Side-chain replacements in a nanobody against a YCII-related protein

The target is a YCII-related domain-containing protein from Cystobacterineae.

Target sequence: MPSSLFFARLVPNRPDFPLSMTADEQATMRAHGEFLQGQFAAGTLVVAGPVLDPAGVFGMAVFEAESLDEVHRLLERDPARAVGRYEVASMGPSIVRPARPAGS

Starting nanobody, numbered sequentially along the chain: EVQLVESGGGLVQPGGSLTLSCAASGSTSSILLTAWYRQAPGKKRELVAGINKEGLTDYMDSVKGRFTISRDNAKNSVYLQMNSLRAEDTAVYYCAAVALLNALTPELIGYWGQGTLVTVSS

Computed backbone of the complex, before any changes:
């Protein structure tokens, strides 16, 4: 079945979030990292990381899925929902670098 | 660990200028973004300007054209040049940095300086 790419933006619930994280929020972000690593290993996450916008840091990810609804269902399991909200959109045709082979 | 120390605050007349400095020490290579915040008495702290490790900058609307944020990597310092100062700019100014928690994970952590007072008064 064909799959598509979807852009996801994780916007913190407050603009100073990385600067003012509580210990519980730090643990949530660690669990969020583990969630993303699992999606990467499963082949559903293409790339993720913080975007260092000087107006406010936010998270980004690109997922491969069969539908937007599938991405929304997947993200319901992301612990980061406790500290931010996701904005998700379909991507058009994309250029993606192949993974580099180990020891070419 | 990162430590941030602000300096350069003081008393200035309206229309005057000040340069604030934020000197970083410790694990400074872990810093991804530095920002200036300010807090006037009885008001919430607000973002004034930011600069990321690539040099991209942003400013709050009321300071655009008057304030300039810049970085000197050799001195591990970030500066806020404040021109055409107004009474409404009176506040304690804080330097803040977003950094990697450690080199092995993409976890972020924040650091704050102690603040430096800027008073704009005739």
């Amino acid at each position: 079945m064909p799959s598509s790419l979807f852009f996801a933006r994780l916007v913190p619930n407050r603009p100073d979030f990385p600067l003012s994280m509580t210990a519980d929020e730090q643990a949530t972000m660690r669990a969020h990292g583990e969630f993303l690593q699992g999606q990467f290993a499963a082949g559903t996450l293409v790339v993720a990381g913080p975007v260092l916008d000087p107006a406010g840091v936010f998270g980004m990810a690109v997922f491969e899925a069969e539908s937007l609804d599938e991405v929304h269902r997947l993200l319901e399991r992301d612990p980061a929902r406790a500290v931010g909200r996701y904005e998700v959109a379909s991507m058009g045709p994309s250029i993606v670098r192949p993974a580099r082979p180990a020891g070419s | 660990e990162v430590q941030l120390v602000e300096s350069g605050g003081g008393l200035v007349q309206p229309g005057g200028s000040l340069t604030l400095s934020c000197a970083a020490s410790g694990s400074t290579s872990s810093i991804l973004l530095t920002a200036w915040y300010r807090q006037a008495p009885g008001k919430k702290r607000e973002l004034v300007a930011g600069i990321n490790k690539e040099g991209l900058t942003d400013y709050m609307d009321s300071v655009k054209g008057r304030f300039t944020i810049s970085r000197d990597n050799a001195k591990n310092s970030v500066y806020l040049q404040m021109n055409s100062l107004r009474a409404e700019d009176t506040a304690v100014y804080y330097c803040a940095a977003v950094a990697l928690l450690n080199a092995l994970t993409p976890e972020l952590i924040g650091y704050w300086g102690q603040g430096t007072l800027v008073t704009v008064s005739s």

Every structure and binding effect described here comes from prediction rather than measurement.

Trial 1. N52D changes a CDR2 asparagine that rests against target L52 and hydrogen-bonds to its backbone. Compared with the parent, meaning the best design so far, the replacement is predicted to reduce affinity. The variant cannot be placed reliably on the target. Aspartate has nearly the shape of asparagine but is charged and lacks its hydrogen-bond donor, so the amide may be what matters. N52 stays.

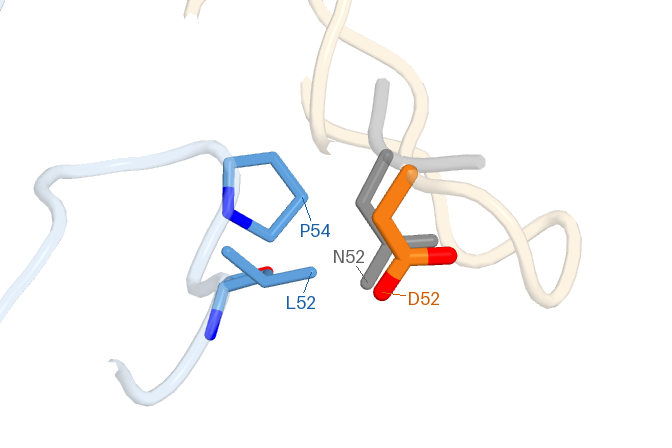
N52D beside target L52 and P54, with the old side chain in gray, the new one in orange and target residues in blue. In every panel, a dashed line is a polar contact in that particular model; only those that persist from model to model count as bonds in the text.

Trial 2. K53F puts an aromatic ring in place of a CDR2 lysine that lies against target L52. The predicted effect on binding is neutral. Phenylalanine touches the same leucine, which suggests that the ring offers little beyond what the hydrocarbon stem of lysine already supplies. The parent keeps K53.

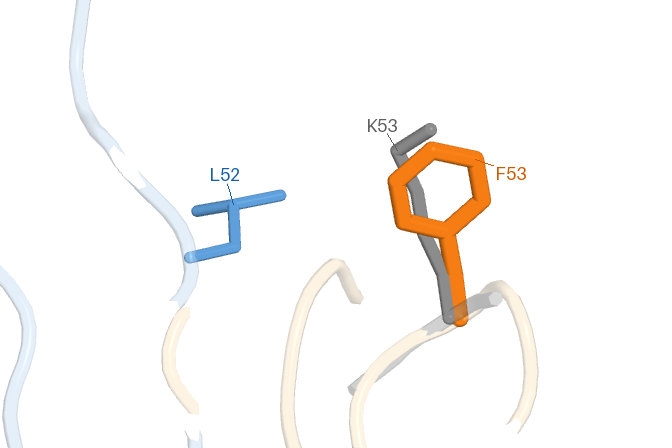
K53F shown with target L52.

Trial 3. D58L replaces a CDR2 aspartate that sits against target P54 and A55. The modelled interface is plausibly less stable afterward, and D58 is retained. No dependable bound arrangement emerges. Although both target side chains are nonpolar, a greasier partner need not suit them: leucine may be too bulky, or the site may favor a polar group.

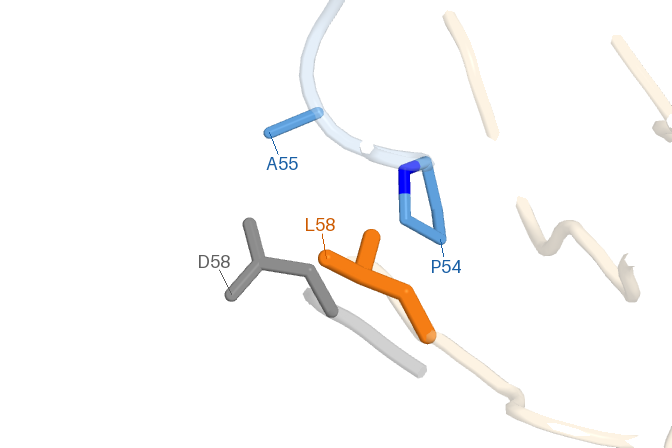
D58L next to target P54 and A55.

Trial 4. E54Q neutralizes a CDR2 glutamate that has no consistent contact with the target. Predicted binding goes up, and this variant becomes the parent. The glutamine only grazes target L52, which hardly explains the gain. Removing a negative charge near the target loop that carries D53 could help, but that is an inference.

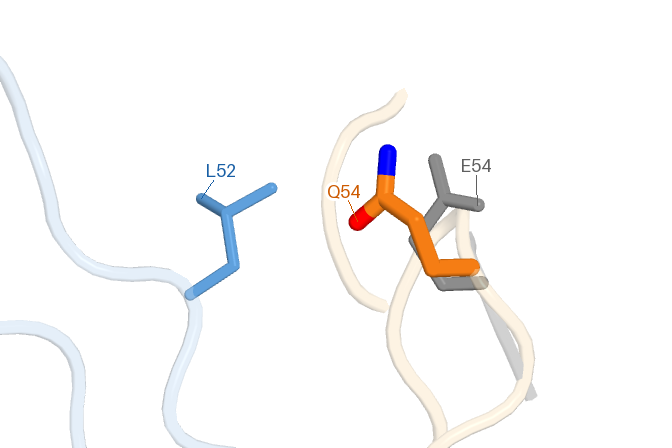
E54Q shown with target L52.

Trial 5. L33Y/K53F/I109P alters all three binding loops. In the parent, L33 in CDR1 contacts target P54, K53 now has no steady partner, and I109 in CDR3 brushes target P18, M21 and Q26. With these replacements in place, predicted binding falls sharply, and the parent stands. The new contacts cannot be assigned. Since K53F was neutral alone, suspicion rests on the larger tyrosine or on the proline, which restricts the backbone beside binder G110.

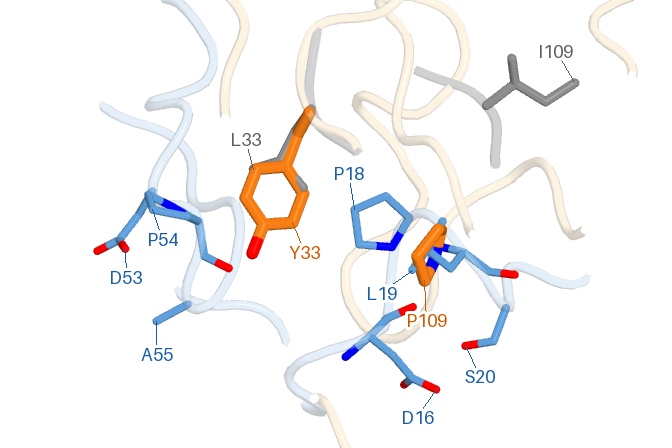
L33Y and I109P laid onto the parent's pose, with target residues including P18, L19 and P54.

Trial 6. L33R/G110W/Y111I changes the leucine on target P54 and two CDR3 residues. Binder G110 makes a backbone-to-backbone hydrogen bond with target P18, while binder Y111 lightly touches target L19. Here the combination greatly lowers computed binding and is dropped. It has no trustworthy placement on the target. Glycine lets backbones approach closely, so tryptophan could obstruct that hydrogen bond, though either accompanying replacement could also be responsible.

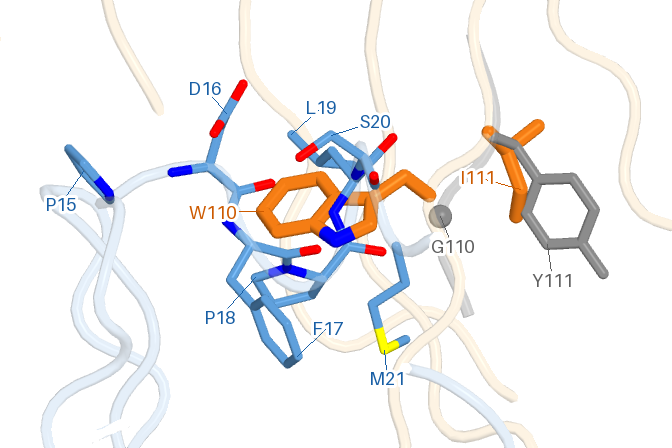
G110W and Y111I laid onto the parent's pose, beside the target stretch from P15 to M21.

Trial 7. N52V/D58F/G110L puts hydrophobic residues at the binder positions that meet target L52, target P54 and A55, and target P18, respectively. Relative to the parent, it is predicted to reduce affinity severely and is not kept. The bound geometry is uncertain. Valine cannot make a side-chain hydrogen bond, and the other two replacements add bulk at existing contacts, so there are several possible causes.

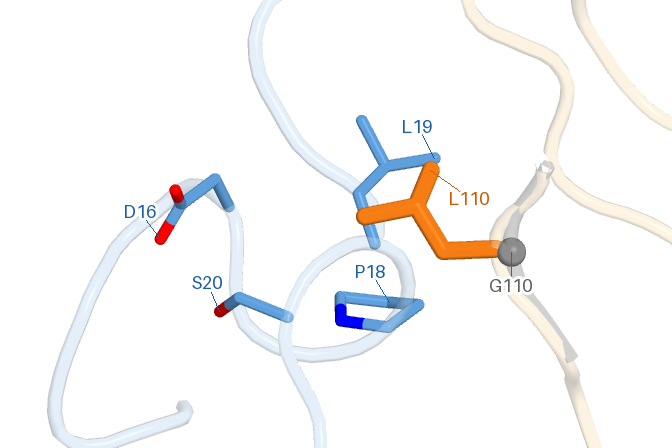
G110L laid onto the parent's pose, near target D16, P18, L19 and S20.

Trial 8. G50A/L56V/L101R combines two CDR2 replacements with one in CDR3. Binder G50 skims target P54, binder L56 rests on that proline, and binder L101 just reaches target Q26 and R30. The predicted effect is favorable, and all three pass into the parent. A50 now sits against target P54, and V56 keeps its contact there. R101 hydrogen-bonds to target Q26, although it also brings a positive charge close to target R30. Elsewhere, binder L108 gains contact with target P18. A snugger fit around the proline and the new hydrogen bond may both contribute, but their effects cannot be separated.

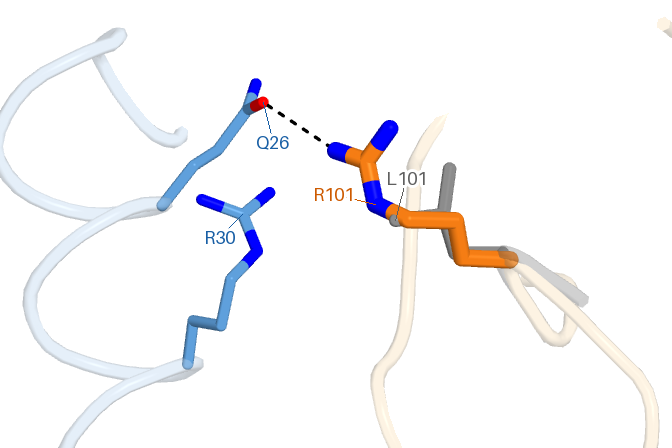
L101R with target Q26 and R30.

Trial 9. L32Y enlarges a CDR1 leucine that lies against target L52. The predicted interface is plausibly much less stable, so L32 stays. Tyrosine still touches target L52, but binder N52 shifts its packing from that leucine to target P54, and binder L108 loses target P18. The larger ring appears to keep its own contact at the cost of disturbing others.

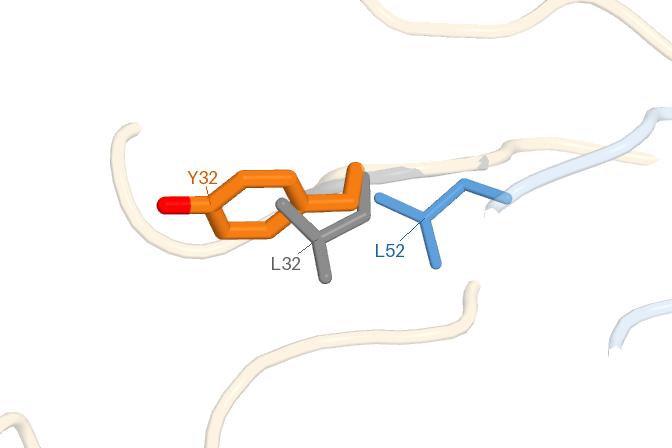
L32Y beside target L52.

Trial 10. K53F returns on the current parent, where the lysine has no persistent target contact. Predicted binding stays put, and the replacement is not adopted. Phenylalanine settles against target L52 while binder N52 loses its packing on the same residue. One contact seems to be traded for another, with no net benefit.

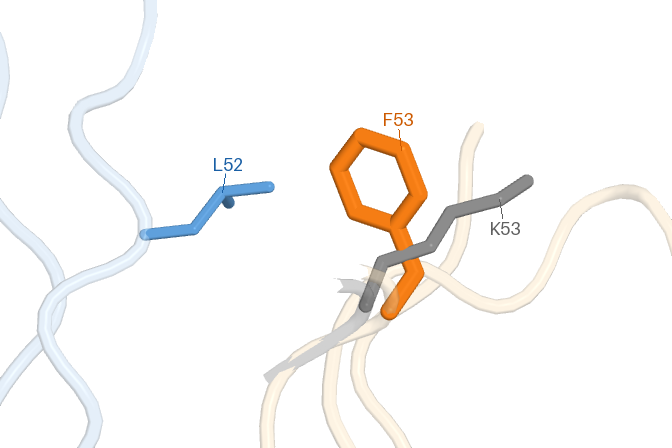
K53F and target L52 in close-up.

Trial 11. L33N/A50M/R101Y replaces two residues that contact target P54, along with the arginine that hydrogen-bonds to target Q26 near target R30. With this set in place, expected binding falls steeply, leaving the parent unchanged. No reliable complex is obtained. Tyrosine would remove the repulsion from target R30, but any benefit may be outweighed by losing arginine's hydrogen bond, losing leucine's nonpolar surface or crowding the proline with methionine.

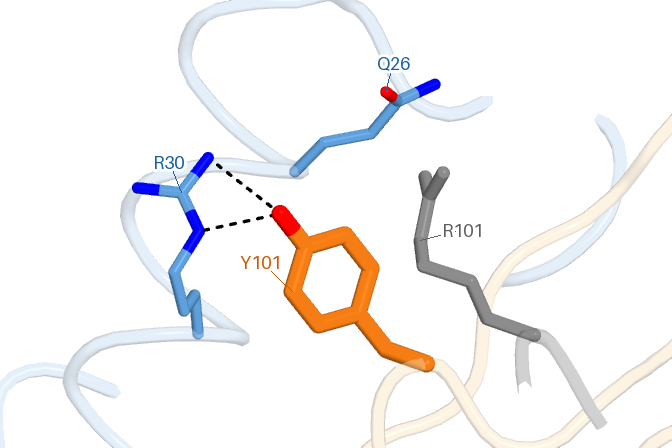
R101Y with target Q26 and R30.

Trial 12. A96I/R101Q/G110Y lies entirely in CDR3. Binder A96 touches target L19, while binder R101 and G110 hydrogen-bond to target Q26 and P18, respectively. Here the replacements lower predicted binding by a wide margin and are discarded. Their contacts are unresolved. Both isoleucine and tyrosine add volume where the binder meets target P18 and L19, making crowding a reasonable guess.

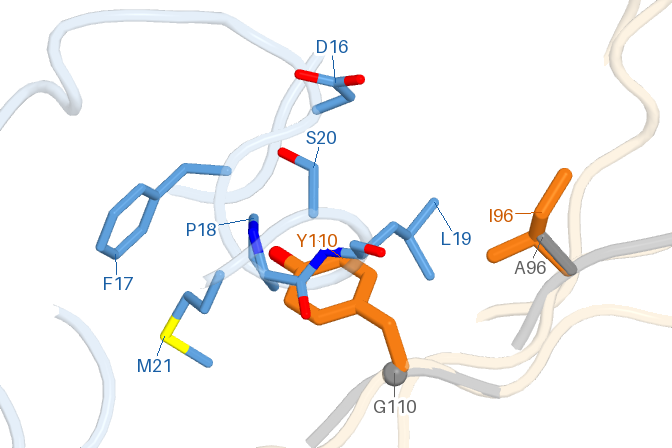
G110Y and A96I laid onto the parent's pose, beside the target stretch from D16 to M21.

Trial 13. A50F swaps the CDR2 methyl group that meets target P54 for an aromatic side chain. Compared with the parent, it is predicted to reduce affinity greatly, and A50 remains. The variant finds no convincing position on the target. Glycine and alanine are both accommodated here, so the space is probably too small for a ring. The methionine in trial 11 may have met the same limit.

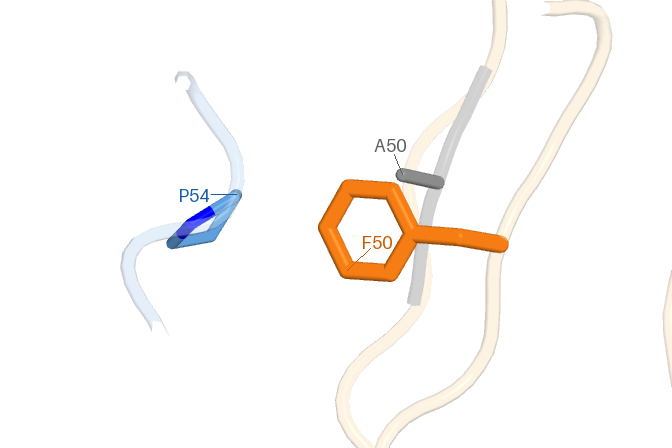
A50F next to target P54.

Trial 14. L32I/V98L/G110M changes the CDR1 leucine on target L52, a CDR3 valine on target P18 and L19, and the glycine bonded to target P18. The computed effect is strongly unfavorable for binding, and none is carried forward. Without a dependable structure, the cause stays open. Leucine and methionine may overfill the region around target P18, while isoleucine alters the shape presented to target L52.

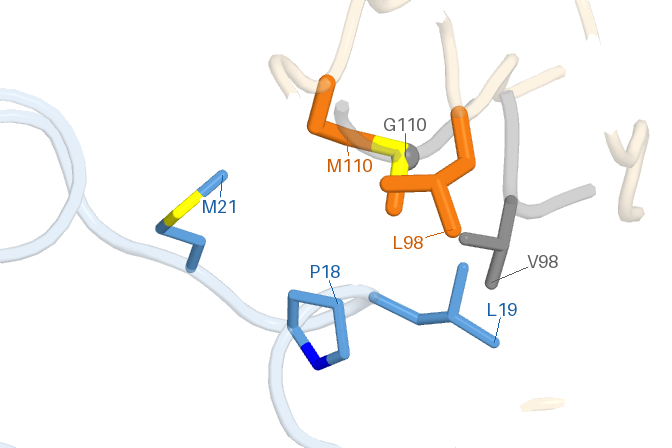
V98L and G110M with target P18, L19 and M21.

Trial 15. A96I, now alone, replaces the alanine that contacts target L19. The modelled interface is plausibly far less stable, so the parent keeps A96. The new side chain's contacts cannot be trusted, but this replacement is enough for a large loss and could account for trial 12. Binder Y37, V98 and W112 also surround target L19, probably leaving little room for a branched side chain.

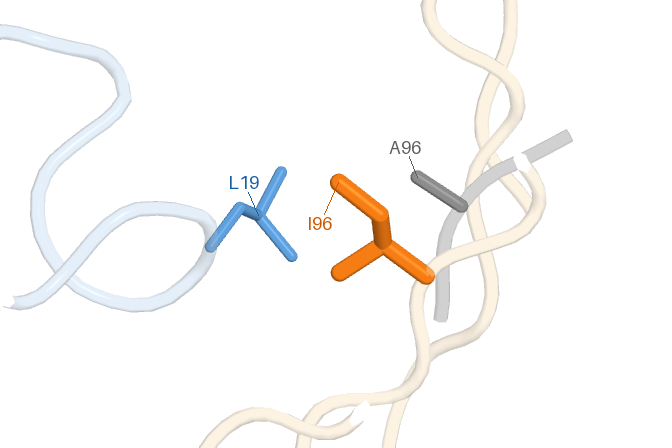
A96I beside target L19.

Trial 16. T57M lengthens a CDR2 residue that only brushes target P54. Predicted binding goes up, and M57 joins the parent. Methionine also makes just a glancing contact with the proline, and the differences appear in CDR3. The backbone of binder L104 gains a hydrogen bond to target Q37, binder T105 meets target G33, and binder L108 loses target P18. The benefit may come from a shift in how the nanobody sits, since the local contact does not explain it.

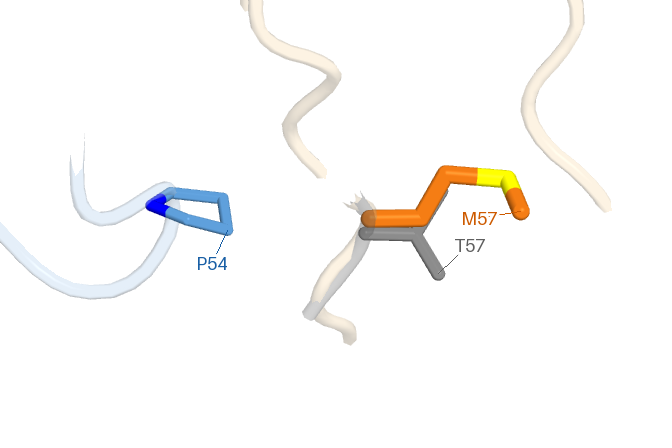
T57M shown with target P54.

Trial 17. N52T shortens the residue that touches target L52 and hydrogen-bonds to its backbone. With threonine in place, predicted binding falls, and N52 is kept. The packing survives, but the hydrogen bond does not. Binder T105 also loses target G33, while binder L108 regains target P18 and binder R101 recovers a hydrogen bond to target Q26 that the current parent lacks. Together with N52D, this suggests that the site needs both the reach and the hydrogen-bond donor of asparagine.

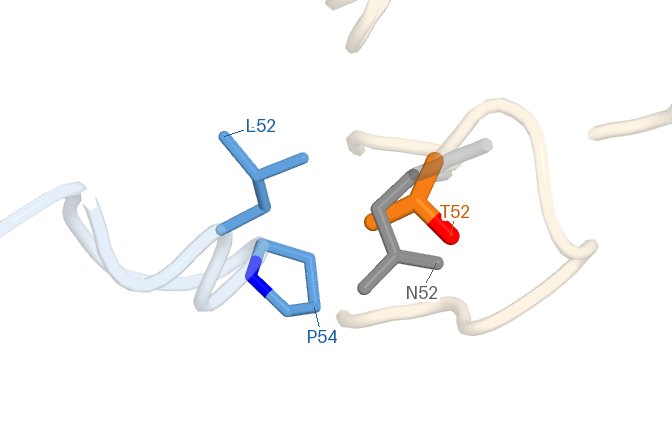
N52T beside target L52 and P54.

Trial 18. M57L exchanges the methionine that grazes target P54 for a branched residue of similar size. Here the replacement lowers predicted binding drastically, and M57 stays. No credible bound pose is found. Hydrophobicity alone seems insufficient at this position. Methionine's flexible, unbranched chain may fit where threonine and leucine fit less well, although the contacts do not show why.

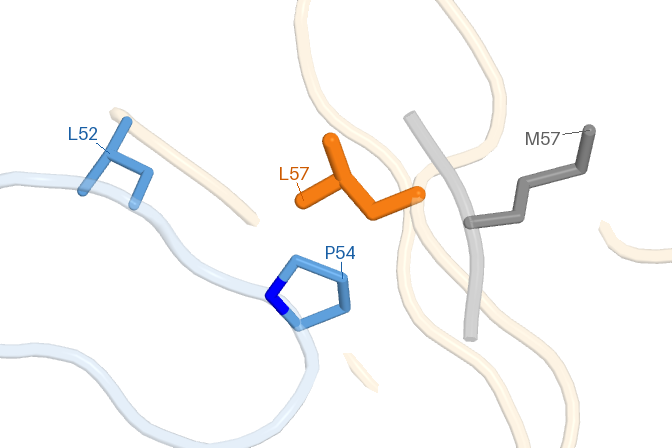
M57L with target L52 and P54.

The best design overall is the one from trial 16, carrying G50A/E54Q/L56V/T57M/L101R. It is predicted to bind far better than the starting nanobody, and its interface is modelled with moderate confidence.

Final sequence: EVQLVESGGGLVQPGGSLTLSCAASGSTSSILLTAWYRQAPGKKRELVAAINKQGVMDYMDSVKGRFTISRDNAKNSVYLQMNSLRAEDTAVYYCAAVALRNALTPELIGYWGQGTLVTVSS

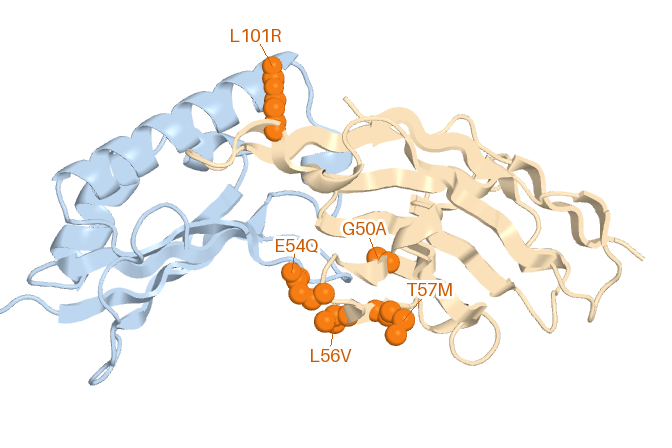
The whole final complex, with the target in pale blue, the binder in pale orange and side chains that differ from the start as orange spheres.

Against the target loop from L52 to A55, the predictions favor a close fit with modest side chains. On the binder, that means leucine rather than tyrosine at 32, a small residue such as alanine at 50, asparagine at 52 for its hydrogen bond to the target backbone, and aspartate rather than leucine at 58. Binder L47 and V56 complete this patch. At its edge, glutamine is favored over glutamate at binder position 54 and methionine over threonine or leucine at 57, while phenylalanine at 53 adds nothing.

Around target P18 and L19, the modelled interface rests on binder Y37, A96, V98, G110 and W112, with the last two supplying hydrogen bonds to the target backbone. The predictions favor keeping A96 small. Keeping G110 also looks prudent, although it was only ever replaced alongside other residues. Along the nearby target helix, binder E107 forms a salt bridge with target R30, and binder L104 and T105 reach target Q37 and G33, though no trial replaced these three binder residues. Binder R101 is accommodated despite the neighboring positive charge, but its hydrogen bond comes and goes.

Above all, the predictions favor avoiding extra bulk at binder positions 32, 50 and 96, and keeping the polar side chains at 52 and 58 even though their target partners look hydrophobic.